# Substitutions at a nanobody interface with the antiterminator Rof

Target, the transcriptional antiterminator Rof from Gammaproteobacteria: MTDDYRPVACSQHEAYEYAVLRQSMLDLNWHDEGGNRCRARVVPIDVVTRDRAEYLVVKQEDKVIRSIRLDRIIEAREVAGGEGQLDR

Starting binder, a 126-residue nanobody (VHH): EVQLQASGGGLVQAGGSLRLSCAASGRTSSIFLLAWFRQAPGKEREFVTAIIWSKDETSYTDSVKGRFTISRDNAKNTVYLEMNSLKPEDTAVYYCATTELRDGPQAGPEKDYDYWGQGTQVTVSS

Here is the predicted structure of the unmutated complex.
């Protein structure tokens, strides 16, 4: 009962939706449901709402699909292959 | 509960094509992902491809990219696997499986999938 989702700021939600639109690779840090720190490079696929929680759906290594609660994401940085694609 | 029925397997010559179907019934609104796995004789079951149930977003293992296409027919609650340019190495029992959206890892190793269909045999002769 104490694991209820807490919505992130509207601006942060919009930033994730924009990242999905751009299909930019992200260097993502988050906590899993056990509180462990996780980090991966991912491509954001979608932002979905289900059961009163919001999730970032990502693809890791062009094959593994993951869903991550938005309120557990610590940091998301755009990763670029060239200078013009580096996170600003 | 979700029930899955895989079909469409058979014997085909190398270079040929087959289409597999996976029909879903029951609580289909709860499905997040549908995936195809395969198991060749003497090998572990391996991931082949997946599609998000509500969105045409797909994932493929490297060995099938460009040859296999996963697609969905919403009206029939059915997912298809179009297999082209088949090789003897594609010979296996093919299984479809689904998972619900949940906190934590979703699509990945077979342990993350909640419901499984019976397999359908695909045999590719040289």
């Amino acid at each position: 009962m104490t694991d209820d989702y807490r919505p992130v700021a509207c601006s942060q939600h919009e930033a994730y939706e924009y990242a999905v639109l751009r299909q930019s690779m992200l260097d993502l840090n988050w906590h899993d449901e056990g509180g462990n720190r996780c980090r991966a490079r991912v491509v954001p696929i979608d932002v979905v709402t289900r059961d009163r929680a919001e999730y970032l759906v990502v693809k890791q290594e062009d094959k593994v699909i993951r869903s991550i609660r938005l309120d557990r994401i610590i940091e998301a940085r755009e990763v670029a292959g060239g200078e013009g694609q580096l996170d600003r | 509960e979700v029930q899955l029925q895989a079909s469409g397997g058979g014997l085909v010559q190398a270079g040929g094509s087959l289409r597999l179907s996976c029909a879903a019934s029951g609580r289909t609104s709860s499905i997040f992902l549908l995936a195809w796995f395969r198991q060749a004789p003497g090998k572990e079951r391996e991931f082949v491809t997946a599609i998000i149930w509500s969105k045409d977003e797909t994932s493929y293992t490297d060995s099938v990219k460009g040859r296999f296409t996963i697609s969905r027919d919403n009206a029939k609650n059915t997912v298809y696997l179009e297999m082209n340019s088949l090789k003897p190495e594609d010979t296996a029992v093919y299984y479809c499986a689904t998972t619900e959206l949940r906190d934590g890892p979703q699509a990945g190793p077979e342990k993350d999938y909640d419901y499984w269909g019976q397999g359908t045999q695909v045999t590719v002769s040289s």

All structures and binding outcomes here were computed, and none came from an assay. Numbering is sequential along each chain and follows no antibody scheme.

The site lay mainly on target strands between I45 and R69, where V48, Y55, V57 and I65 offered nonpolar surface among the basic R50, K59, K63 and R66. All three of the nanobody's binding loops, CDR1, CDR2 and CDR3, reached this face. Each step made one substitution in the template, meaning the best design up to that point.

## Loop contacts across the target strands

Step 1 made L33T in CDR1, where the leucine had rested against target I65. Relative to the template, predicted binding deteriorated sharply. The variant could not be placed reliably on the target, so its contacts were unknown. Threonine is shorter and more polar, and probably covered the isoleucine poorly.

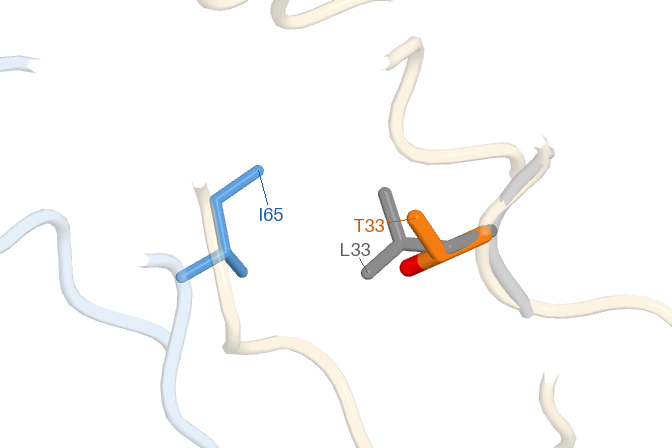
L33T laid onto the earlier design's pose, with the old side chain in gray, the new one in orange and target I65 in blue. These views use one predicted model apiece and draw its polar contacts as dashes; the text counts only contacts that most of the models share.

Step 2 made L101I in CDR3, at a leucine that lay against target V48, R50 and Y55. When isoleucine was introduced, the modelled complex was tighter, and this became the template. I101 kept those neighbors and also reached target S67. Nearby, binder D103 gained a hydrogen bond to the backbone of target R69 and packing on target R72, while binder G104 paired backbones with S67. Branching at the beta carbon may have both fitted the patch better and settled the loop.

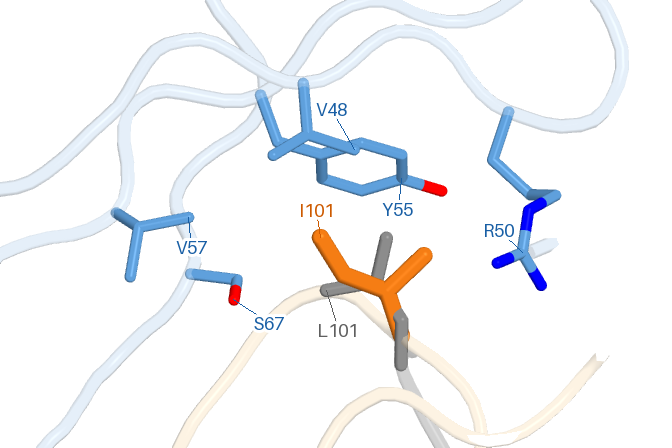
L101I with target V48, R50, Y55, V57 and S67.

Step 3 made S30A in CDR1, where the serine's backbone had hydrogen-bonded to target R50. In comparison to the template, the variant showed a loss of predicted affinity. Alanine only grazed R50, and binder S59 lost its packing on target I65. Since the original bond came from the backbone, the hydroxyl presumably helped indirectly, perhaps by shaping the loop.

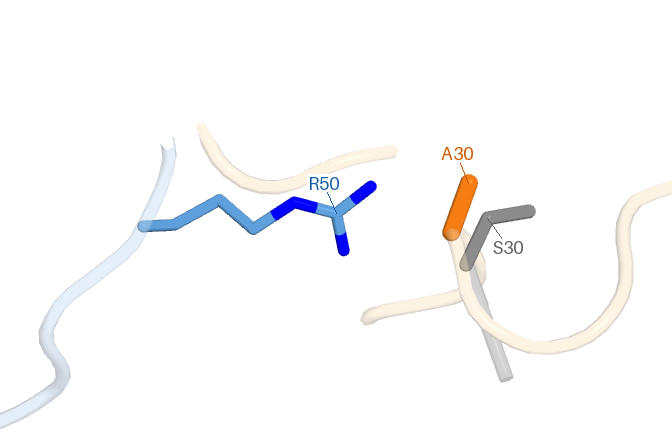
S30A beside target R50.

Step 4 made S59G in CDR2, at a serine that hydrogen-bonded to the backbone of target K63 and touched both K63 and target I65. With glycine swapped in, the nanobody ended up a far weaker binder in the prediction. No dependable bound arrangement emerged. Removing the side chain probably cost packing and loosened the local backbone.

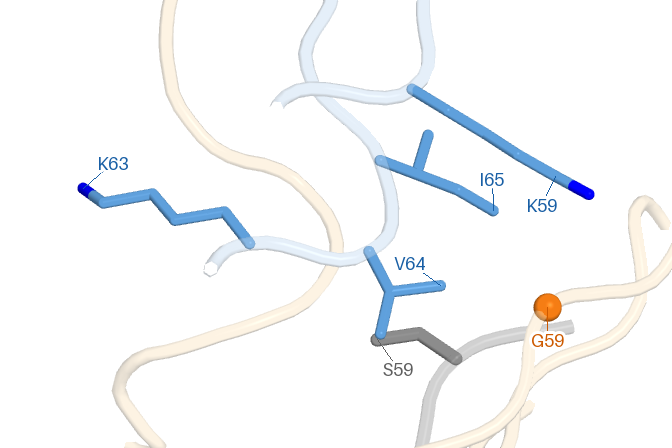
S59G with target K59, K63, V64 and I65.

Step 5 made Q106V in CDR3. The glutamine had paired backbones with target I65 and lain along target I65, R66 and S67. The substitution pushed computed binding downward. Valine kept only the I65 contacts, and binder A107 lost its backbone bond to that residue. A short, branched side chain seemed unable to follow the long arginine.

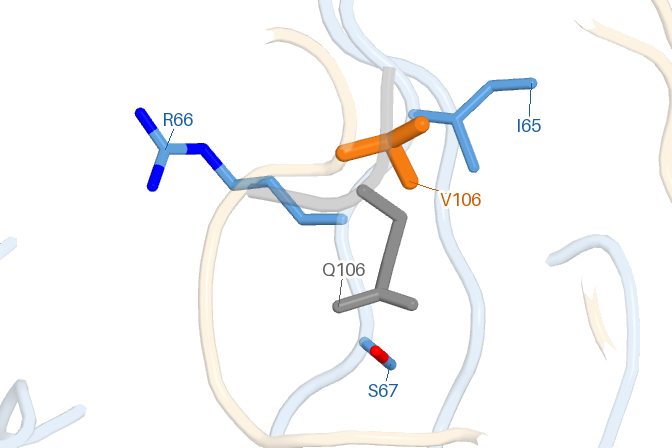
Q106V with target I65, R66 and S67.

Step 6 made I101V, shortening the CDR3 side chain that touched target V48, R50, Y55 and S67. The variant was predicted to bind the target worse. Both V101 and binder Q106 fell out of contact with S67, and the backbone bond between binder A107 and target I65 disappeared, although binder E100 gained packing on R50. Valine is also beta-branched, so isoleucine's extra carbon appeared to matter.

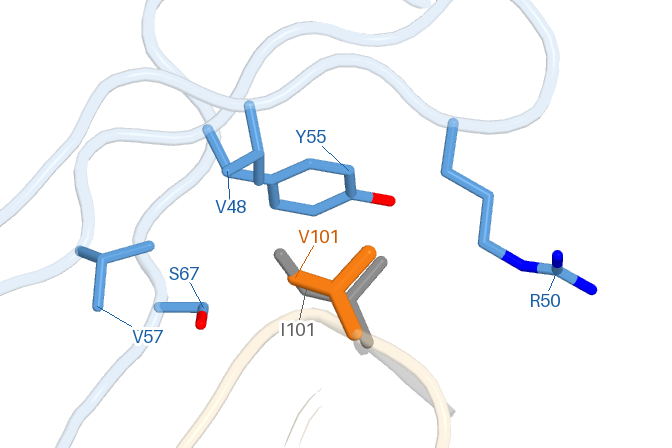
I101V with target V48, R50, Y55, V57 and S67.

Step 7 made L33G, removing the CDR1 side chain that met target I65. Modelled binding deteriorated greatly relative to the template, which still carried only L101I. As with threonine, the binder's placement was uncertain. Together, the two substitutions suggested a need for nonpolar bulk here.

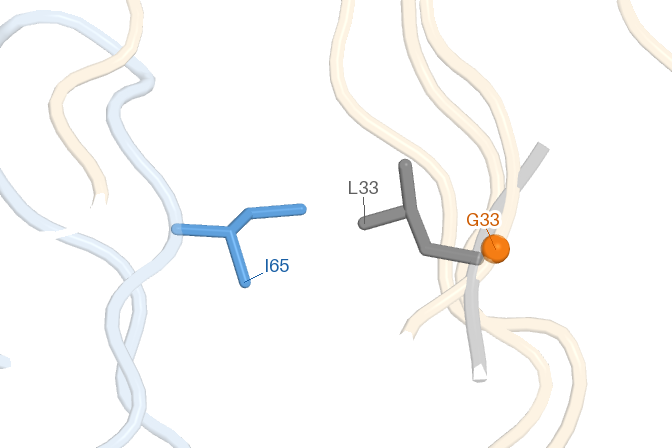
L33G beside target I65.

## The target strand around S67 and its neighbors

Step 8 made P105V in CDR3, where proline had leaned on target R66. With valine introduced, the predicted complex was much tighter, and the substitution was carried forward. The V105 backbone hydrogen-bonded with target S67, including a main-chain pairing. Binder F32 gained packing on S67, the backbone of binder R102 bonded to it, and binder Q106 bonded to R66. In exchange, Q106 left target I65 and binder D103 stopped packing on target R72. Proline lacks an amide hydrogen and restricts the backbone, so replacing it plausibly let the loop pair more fully with the strand.

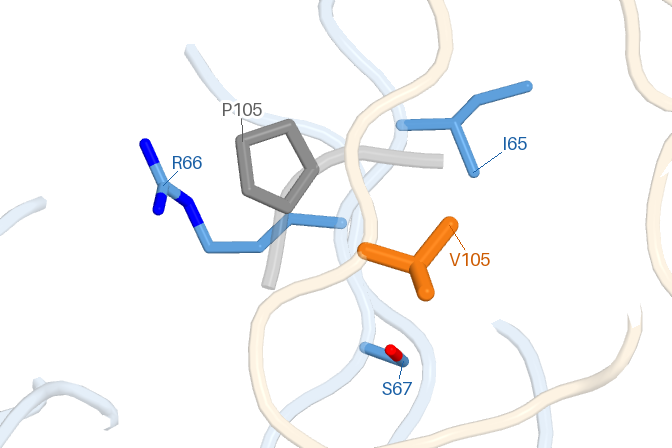
P105V with target I65, R66 and S67.

Step 9 made Q106K, at a glutamine that now lay against target R66 and hydrogen-bonded to it. Compared with the template, the variant showed little change in expected affinity and was not kept. Lysine packed against target V64 and R66, bringing its positive charge near the arginine's. The added packing may have offset the repulsion and the lost bond.

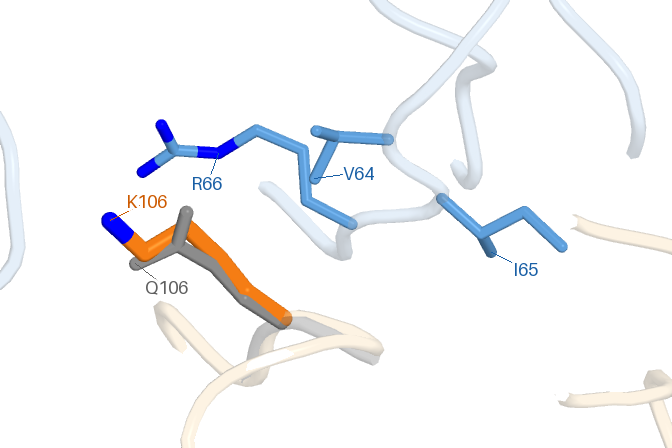
Q106K with target V64, I65 and R66.

Step 10 made G108N, at a CDR3 glycine with no persistent target contact. With asparagine swapped in, the design was predicted to bind much like the template, which stayed in place. Asparagine found no steady partner either, consistent with a position outside the interface.

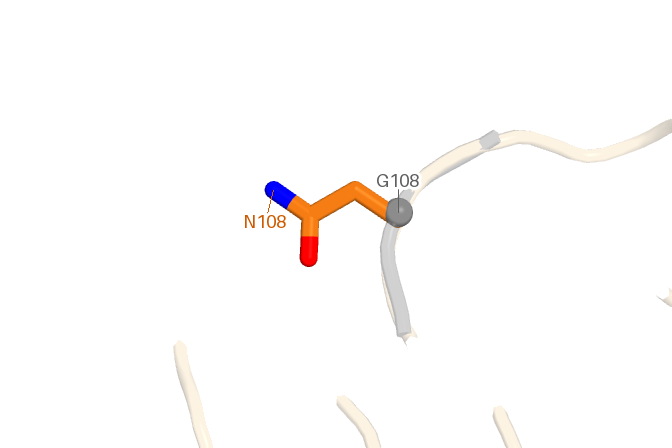
G108N, with no target residue near enough to draw.

Step 11 made S59I in CDR2, where serine bonded to the backbone of target K63 and touched target I65. This moved computed binding essentially nowhere, and serine was retained. Isoleucine contacted target K59, K63, V64 and I65, and binder D62 gained a salt bridge with K63. The serine's hydrogen bond was lost, as were those from binder K55 to target I45 and binder Q106 to target R66. Broader packing apparently made up for them, which glycine could not have offered.

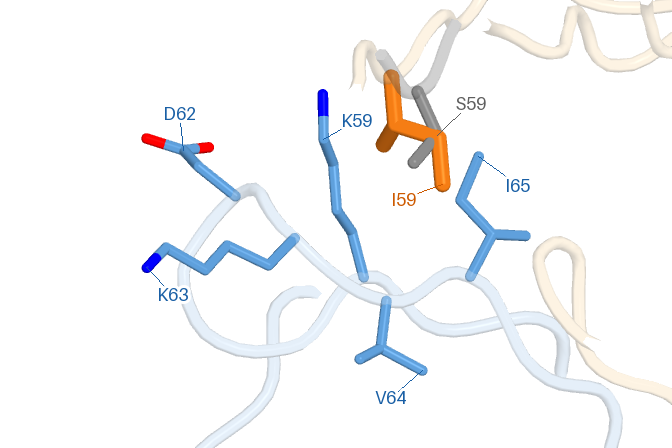
S59I with target K59, D62, K63, V64 and I65.

Step 12 made F32R in CDR1, where the ring had sat on target V57 and S67. The variant was predicted to bind far worse. It had no trustworthy pose to inspect, but putting a charge against valine in place of an aromatic ring was a likely cause.

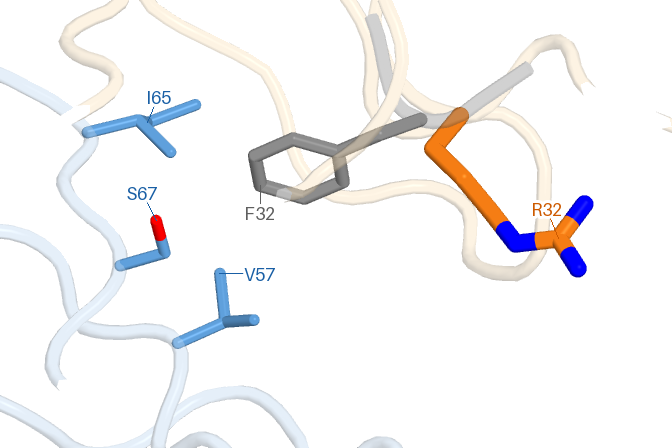
F32R with target V57, I65 and S67.

Step 13 made A107S in CDR3, at an alanine that paired backbones with target I65. Relative to the template, predicted binding improved, and the variant took its place. Serine preserved the pairing, added a side-chain hydrogen bond to the I65 backbone and packed against that residue. Binder L33 regained contact with I65, and binder D62 formed a salt bridge with target K63. The small hydroxyl probably satisfied an available backbone group without crowding the strand.

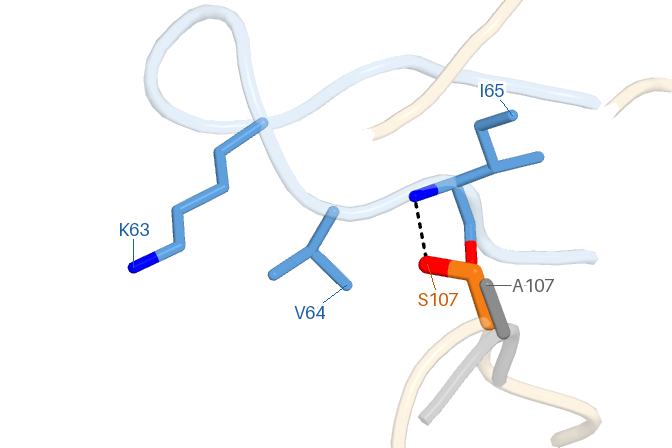
A107S with target K63, V64 and I65.

Step 14 made Q106L, again replacing the glutamine that packed and bonded with target R66. The binder carrying leucine showed lower modelled affinity than the template. Leucine left R66 for target I65 and S67, pairing backbones with I65. Binder F32 and R102 lost their S67 contacts, and binder E100 came near the like-charged target D51. As with valine, a purely nonpolar side chain seemed a poor partner for R66.

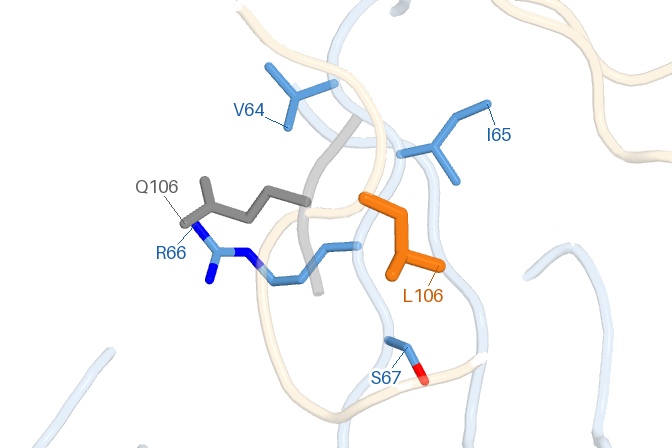
Q106L with target V64, I65, R66 and S67.

## The flank near target Y55 and R50

Step 15 made R102W in CDR3, where the arginine's backbone had hydrogen-bonded to target S67. With tryptophan in place, the design ended up a much weaker predicted binder. The new residue only brushed target E33, Y55 and S67. Packing was lost between binder F32 and S67 and between binder E57 and target K59, despite gains such as a salt bridge from binder K65 to target D62. The bulky ring may have shifted the loop, though the contacts did not fully explain so large a loss.

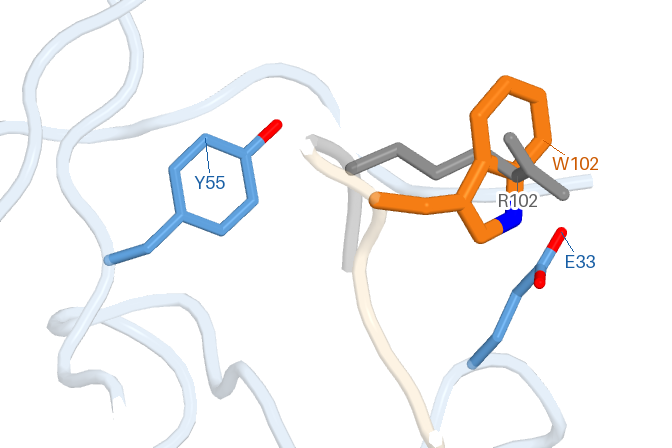
R102W with target E33 and Y55.

Step 16 made S30D, at the CDR1 serine whose backbone bonded to target R50. The substitution left computed binding about where it was and was not adopted. Aspartate lay against R50 and formed a salt bridge, apparently an even trade for the backbone bond. Taken with the alanine result, this suggested a preference for a small polar residue.

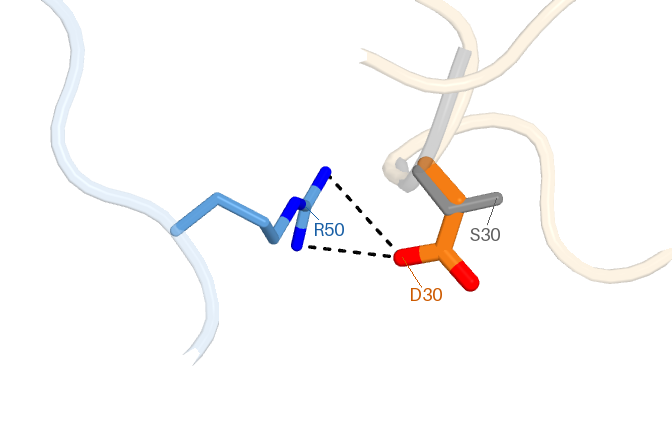
S30D beside target R50.

## The interface as a whole

The best design was the template from step 13, carrying L101I, P105V and A107S. It was predicted to bind far better than the starting nanobody, with a confidently modelled interface.

Final sequence: EVQLQASGGGLVQAGGSLRLSCAASGRTSSIFLLAWFRQAPGKEREFVTAIIWSKDETSYTDSVKGRFTISRDNAKNTVYLEMNSLKPEDTAVYYCATTEIRDGVQSGPEKDYDYWGQGTQVTVSS

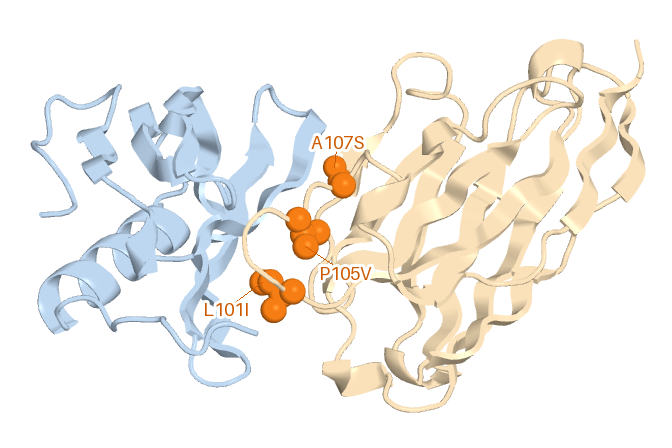
The final complex, with the target in pale blue, the binder in pale orange and the side chains from L101I, P105V and A107S as orange spheres.

The predictions favored a CDR3 whose backbone paired with the target strand from I65 to S67. In the binder, that meant a residue with a free amide hydrogen at 105, where only valine was tried, and a small hydroxyl at 107. Isoleucine at binder 101 suited the patch of target V48, R50 and Y55 better than leucine or valine. Binder 106 did best with a long, polar-tipped side chain, glutamine or lysine, alongside target R66.

Elsewhere in the binder, the predictions favored keeping the nonpolar bulk of F32 and L33 over target V57 and I65. They tolerated serine or aspartate at binder 30, serine or isoleucine at 59, and glycine or asparagine at 108. They argued against shrinking 33 or 101, and against alanine at 30, arginine at 32, glycine at 59, tryptophan at 102, proline at 105, and valine or leucine at 106.